Mutating a minibinder against a DUF4404 family protein

The target was a DUF4404 family protein from Leptolyngbyaceae, and the sequence used may represent one domain of it.

Target sequence: MPESTTEQPGIKELLTELQTAIASATELSEKGKTNALEQVKTLAEVGQNPEQPEKKSLGEKAMIFLKGTIANLPDTAKLAEASSKLLPLIAKALGLPM

Starting binder, 80 residues: SPEEKLRRFIRNLKKLADKLIRKVEADPEAELEAIADFFLKASRLVKKAKSEEAWEVYNVVANLIIAGKYEEVKEYFKSV

The predicted pose of the binder on its target:
């Protein structure tokens, strides 16, 4: 049964942690942070509308965008470390490919 | 110069976007793989450009790709 449009257990906390890590990242420009945070919003919308195929497609692409952004950071960056833990959990919670 | 770096970034981003669009047109089932290759390479380019203007162009293109609006990507590059 797809979850309701309001919340999934744990997903709100995971997205909040990712949002905080992006906002505090010194490795991204301000416009880079803004775009990455827009994709966190997209993932939140996927969680709120889990039965909508177009939202899943948006979420898949948003995840790929974030992975690409993070892959270009040094391994020691706090955002890279946080994302290596958070992105798989977010993908699992939203039913998106890892 | 900063203007030359930005023009070079836009030119290179357009090349990556054109390649992505051709891949998706040829094989729609490979769309996610093609998008992954695009974002990995394009994020490297925008980082090297070291310019908020380059990030703004990248953000527009990225959001259009995420939305699946490939014709609008082509139109956008005519305006920059």
């Amino acid at each position: 049964m797809p979850e309701s449009t309001t919340e999934q257990p744990g997903i709100k906390e995971l997205l909040t942690e990712l949002q905080t890590a992006i906002a505090s990242a010194t490795e991204l420009s301000e416009k880079g942070k803004t775009n990455a945070l827009e994709q966190v919003k997209t993932l939140a919308e996927v969680g709120q509308n889990p039965e909508q195929p177009e939202k899943k497609s948006l979420g898949e692409k948003a995840m790929i965008f974030l992975k690409g952004t993070i892959a270009n950071l040094p391994d020691t960056a706090k955002l890279a470390e946080a994302s290596s833990k958070l992105l798989p959990l977010i993908a699992k919670a939203l039913g998106l490919p890892m | 110069s900063p203007e030359e770096k930005l023009r070079r970034f836009i030119r290179n981003l357009k090349k990556l976007a054109d390649k992505l669009i051709r891949k998706v047109e040829a094989d729609p089932e490979a769309e996610l793989e093609a998008i992954a290759d695009f974002f990995l390479k394009a994020s490297r380019l925008v980082k090297k450009a070291k310019s908020e203007e380059a990030w703004e162009v990248y953000n527009v293109v990225a959001n259009l790709i995420i939305a699946g609006k490939y014709e609008e990507v082509k139109e956008y590059f005519k305006s920059v």

The site was largely helical. It comprised a polar stretch of the target, including S29, K31, N35 and Q39, and a second stretch in which hydrophobic I64 and F65 lay between K61 and N72. The binder faced it with helices 2 and 3. All structures and effects on binding were computed with a model rather than measured.

1. The first candidate, S43->Y in binder helix 2, was strongly disfavored by the calculation. The serine had hydrogen-bonded to target N72 and the backbone of target G68, whereas the tyrosine variant could not be placed reliably. The bulky ring may not have fitted this parent's arrangement, and the starting design was kept.

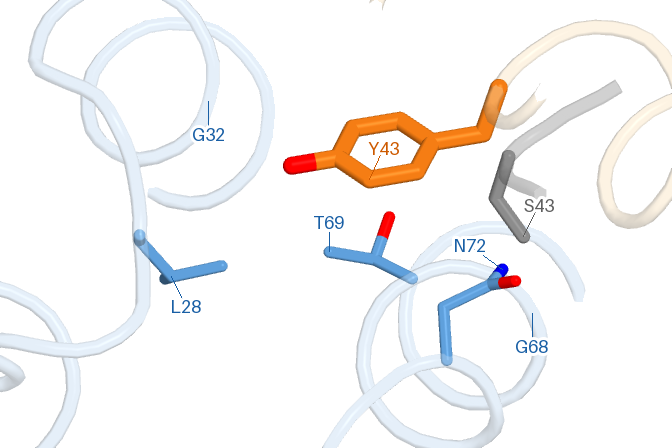
Binder S43->Y near target G68, T69 and N72, with the old side chain gray, the new one orange and target residues blue. Here and below, any dashes link polar atoms that lie close in one sampled model; a bond that most other predictions lack is treated as absent in the text.

2. With W55->E in helix 3, the modelled interaction got stronger, and this candidate became the parent. Tryptophan had hydrogen-bonded to target S29 and rested against target S29, K31 and G32. Glutamate kept the hydrogen bond and the contact with target K31, while binder I66 gained packing against target L58. A smaller, acidic side chain plausibly suited this polar patch beside a lysine.

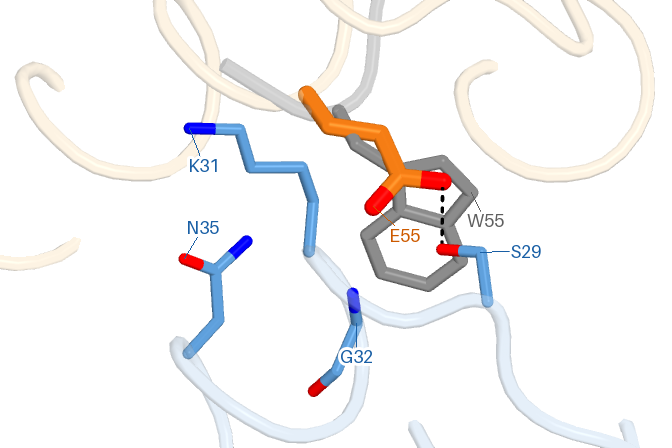
Binder W55->E with target S29, K31, G32 and N35.

3. I35->V in helix 2 left predicted binding about the same and was not retained. Isoleucine had packed against target K61, while valine, one carbon smaller, only grazed target K61 and I64. Binder I66 lost its contact with target L58, but target K61 gained packing from binder E31 and a hydrogen bond from the backbone of binder I65. These shifts may have cancelled out.

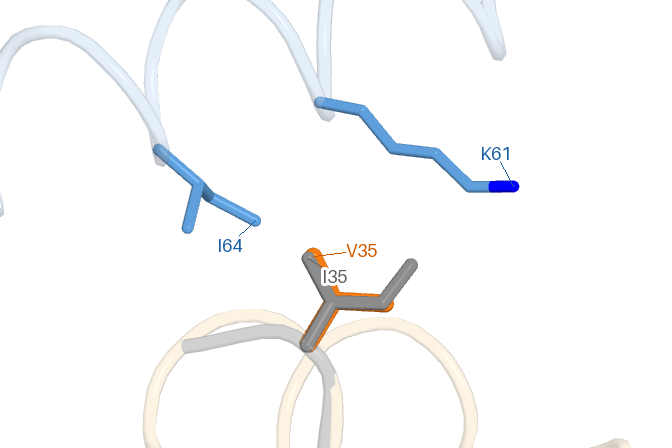
Binder I35->V beside target K61 and I64.

4. I66->Q in helix 3 made the candidate much less likely to bind, by the model. Isoleucine had nestled among target Q39, L58, K61 and F65, and no dependable complex emerged with glutamine. A polar amide was probably a poor substitute against these largely nonpolar surfaces.

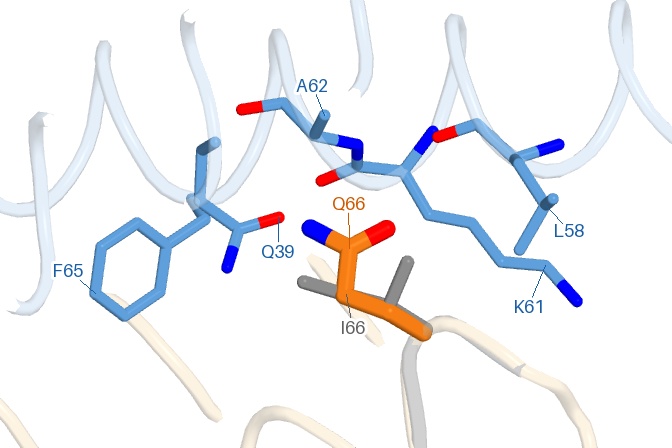
Binder I66->Q overlaid on the parent's pose, with target Q39, L58, K61 and F65.

5. The calculation strongly disfavored E55->L. The parent's glutamate had hydrogen-bonded to target S29 and lain against target K31, but with leucine the binder's placement was uncertain. Both tryptophan and glutamate had made that hydrogen bond, which a leucine side chain cannot, suggesting that hydrophobic packing alone was insufficient here.

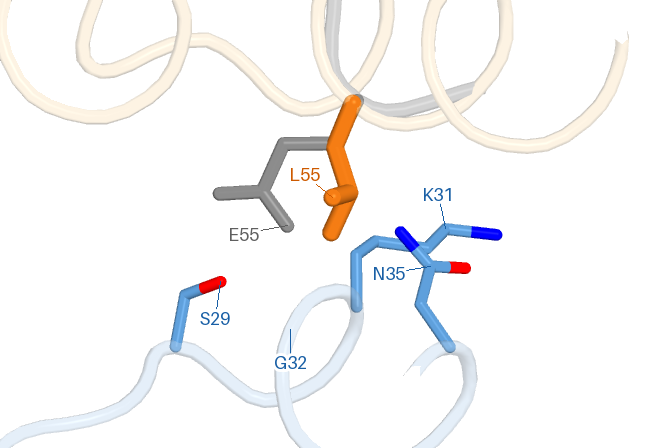
Binder E55->L overlaid on the parent's pose, with target S29, K31, G32 and N35.

6. L40->W in helix 2 weakened the modelled interaction. Leucine had only brushed target G68, A71 and N72 in this parent, and tryptophan remained in marginal contact with the last two. The larger ring added no firm packing, though the contacts did not clearly explain the decline.

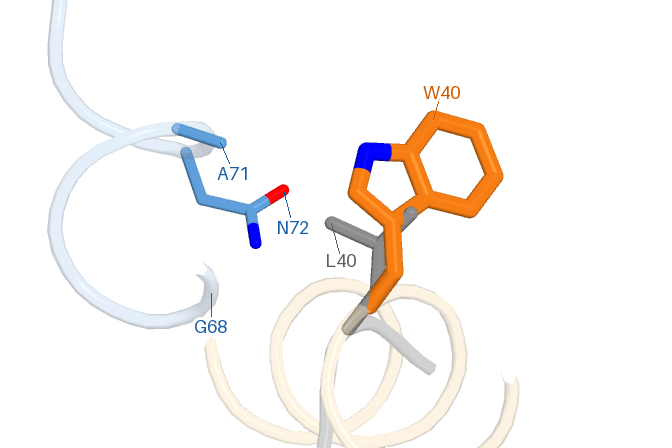
Binder L40->W beside target G68, A71 and N72.

7. S43->Y, now made in the parent carrying E55, was favored by the calculation and carried forward. Serine's hydrogen bonds to target G68 and N72 gave way to tyrosine packing against target T69 and N72, while binder I66 lost contact with target L58. The ring's broad surface presumably repaid those losses. This candidate differed from the first only at binder position 55, so the predicted effect of tyrosine depended on a residue in the other helix, perhaps through a change in how the binder sat.

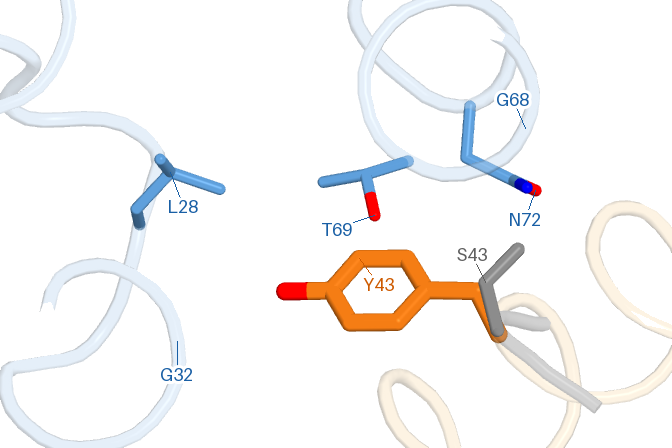
Binder S43->Y with target L28, G32, G68, T69 and N72.

8. The modelled interaction became much weaker with E56->D in helix 3. Both glutamate and aspartate packed against target K31 and formed a salt bridge with it, so the contacts did not account for the result. The shorter side chain may have made the same pairing with poorer geometry.

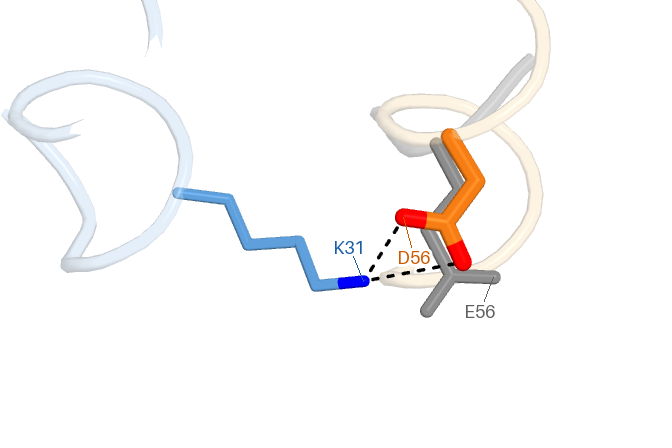
Binder E56->D beside target K31.

9. By the model, L40->R made binding far less likely. In this parent, the leucine's backbone hydrogen-bonded to target N72, whereas arginine found no consistent partner. The losses extended to helix 3: binder E52 stopped packing against target K31, and binder E55 and N59 lost hydrogen bonds to the target's G32 backbone and N35, respectively. The long, charged side chain may have shifted the binder across the site.

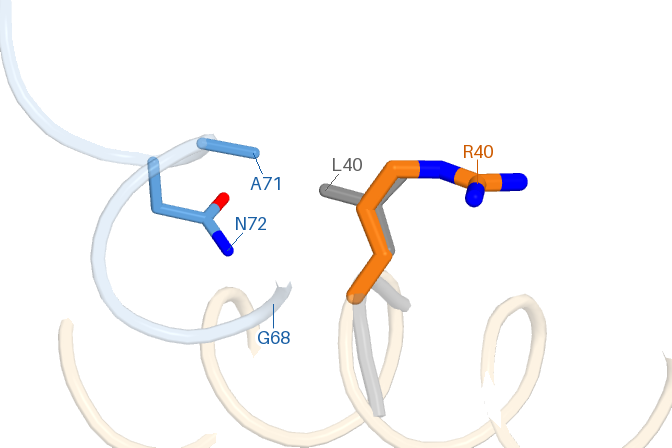
Binder L40->R near target G68, A71 and N72.

10. A67->E in helix 3 made no appreciable difference to the calculation, and the parent stayed. Both residues merely skimmed target L58, although binder K47 gained packing against target N72. The position was probably peripheral enough to leave a charge in solvent.

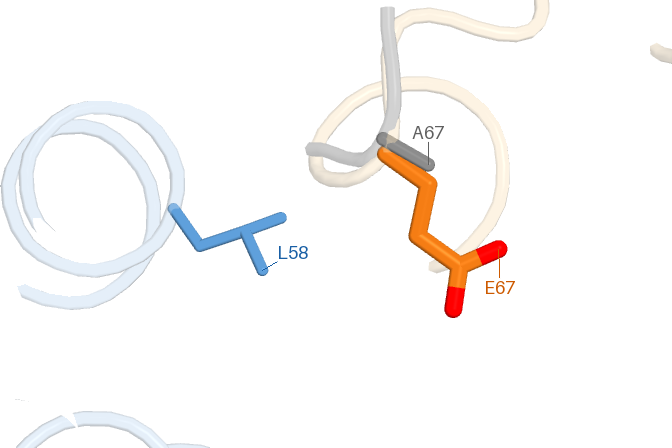
Binder A67->E beside target L58.

11. With R44->K in helix 2, the candidate was about as likely to bind as the parent, by the model, and was not adopted. Either basic side chain made only glancing contact with target N72, which may explain the tolerance. Binder K47 again gained packing there, without evident benefit.

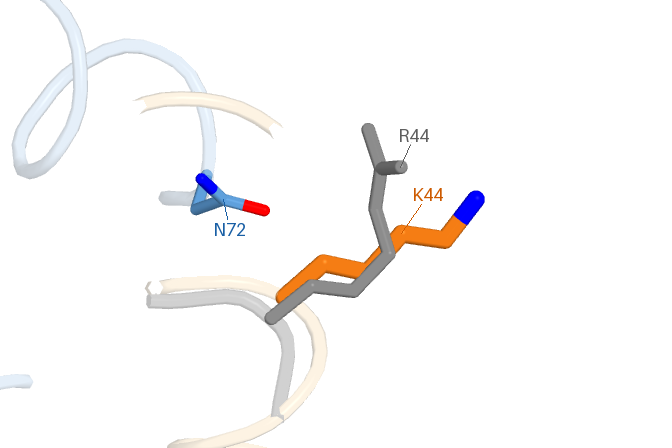
Binder R44->K beside target N72.

12. A36->Q in helix 2 was heavily disfavored by the calculation. Alanine had scarcely reached target I64, and glutamine packed against it. However, binder E55 lost its hydrogen bond to the target's G32 backbone, and binder N63 lost its bond to target Q39. The added bulk may have bought one local contact by displacing helix 3.

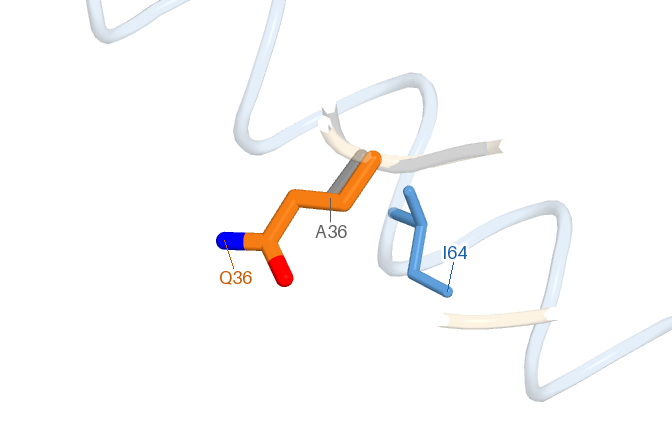
Binder A36->Q next to target I64.

13. F39->L in helix 2 greatly weakened the modelled interaction. Phenylalanine had spanned target I64 and F65, but leucine reached only the latter, and the binder sat differently. The broad aromatic ring appeared to set the binder's orientation by covering both hydrophobic residues.

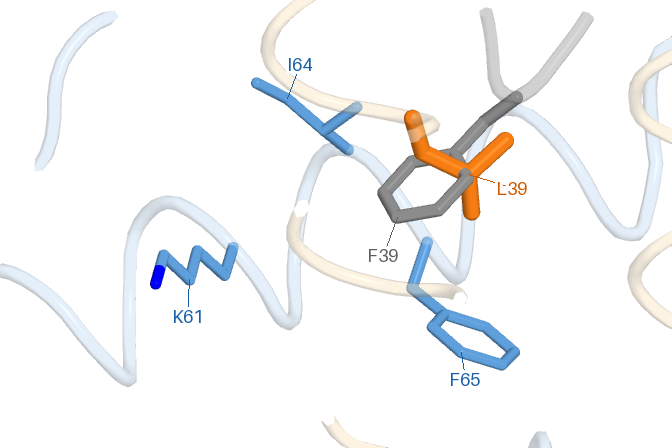
Binder F39->L with target K61, I64 and F65.

14. I66->A left the candidate far less likely to bind, by the model. Isoleucine had packed against target K61 and F65 in this parent, and the alanine variant had no well-defined placement. Alanine is nonpolar but probably too small to fill that space.

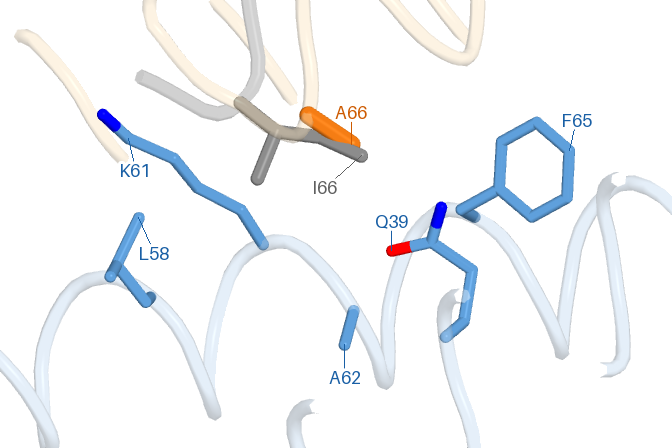
Binder I66->A with target Q39, L58, K61 and F65.

15. The calculation sharply disfavored A36->D. Alanine had sat just within reach of target I64, and aspartate yielded no reliable complex. Together with the glutamine result, this suggested that larger polar side chains fitted badly beside the hydrophobic patch, where shielding a charge from water would also be costly.

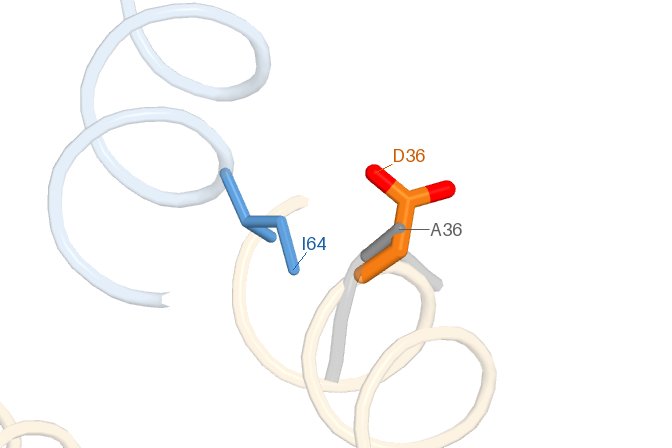
Binder A36->D next to target I64.

16. With L40->E, the modelled interaction got much weaker. Glutamate preserved the backbone hydrogen bond to target N72 and added packing against target A71, so the contacts offered no explanation. Both charged replacements had cost more than tryptophan, albeit in a different parent, hinting that a moderately sized, uncharged residue suited this position.

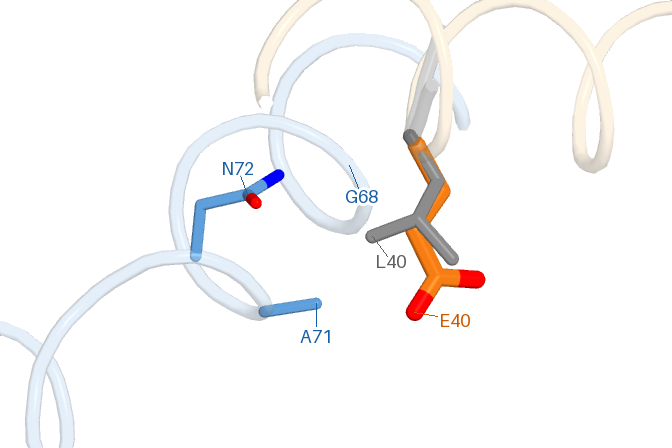
Binder L40->E near target G68, A71 and N72.

17. I66->Y was strongly disfavored by the calculation. Where isoleucine had lain against target K61 and F65, tyrosine left the binding arrangement unresolved. Alongside glutamine and alanine, it suggested that this position needed a particular size and shape as well as nonpolar character.

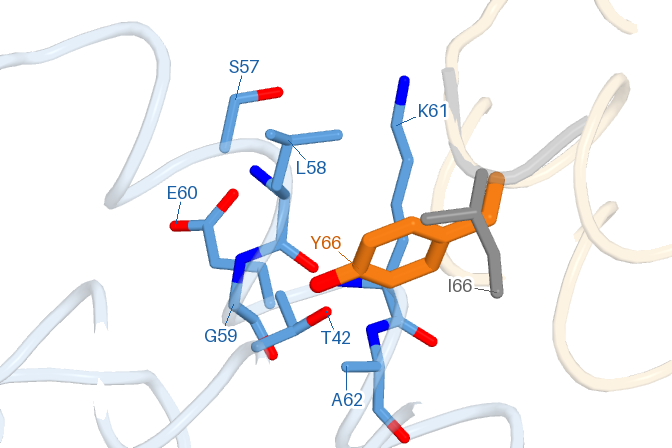
Binder I66->Y overlaid on the parent's pose, with target T42, L58, E60 and K61.

The best design was candidate 7, which carried W55->E and S43->Y. Its modelled interaction was far stronger than that of the starting binder, and its interface was predicted with confidence.

Final binder: SPEEKLRRFIRNLKKLADKLIRKVEADPEAELEAIADFFLKAYRLVKKAKSEEAEEVYNVVANLIIAGKYEEVKEYFKSV

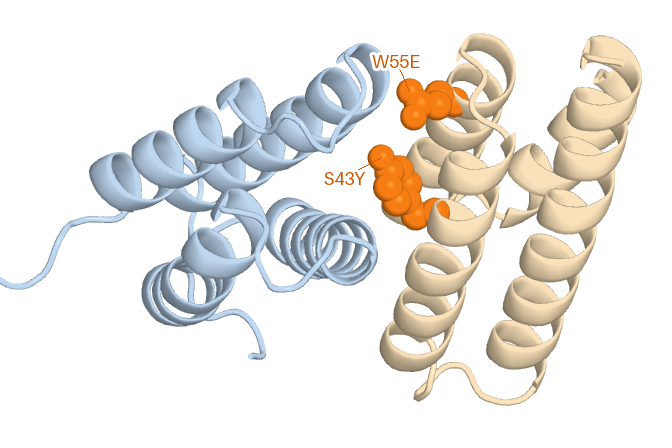
The final complex, with the target pale blue, the binder pale orange and binder Y43 and E55 as orange spheres.

For this target, the predictions favored a nonpolar core, with aromatic binder F39 across target I64 and F65 and branched binder I66 against target K61 and F65. Binder L32, I35, Y58 and A62 surrounded that core, though of these only I35 was varied, and it tolerated valine. At the polar stretch, the predictions favored glutamate at binder position 55, hydrogen-bonding to target S29 and the G32 backbone, and glutamate at 56, pairing with target K31. Tyrosine at binder position 43, against target T69 and N72, was favored alongside binder E55 but strongly disfavored alongside W55.

The predictions also favored keeping alanine at binder position 36 and leucine at 40, while peripheral positions 44 and 67 accepted the mutations tried. They argued against larger polar residues at 36, charge or extra bulk at 40, leucine at 39 or 55, a shorter acid at 56, and a polar, tiny or aromatic replacement at 66.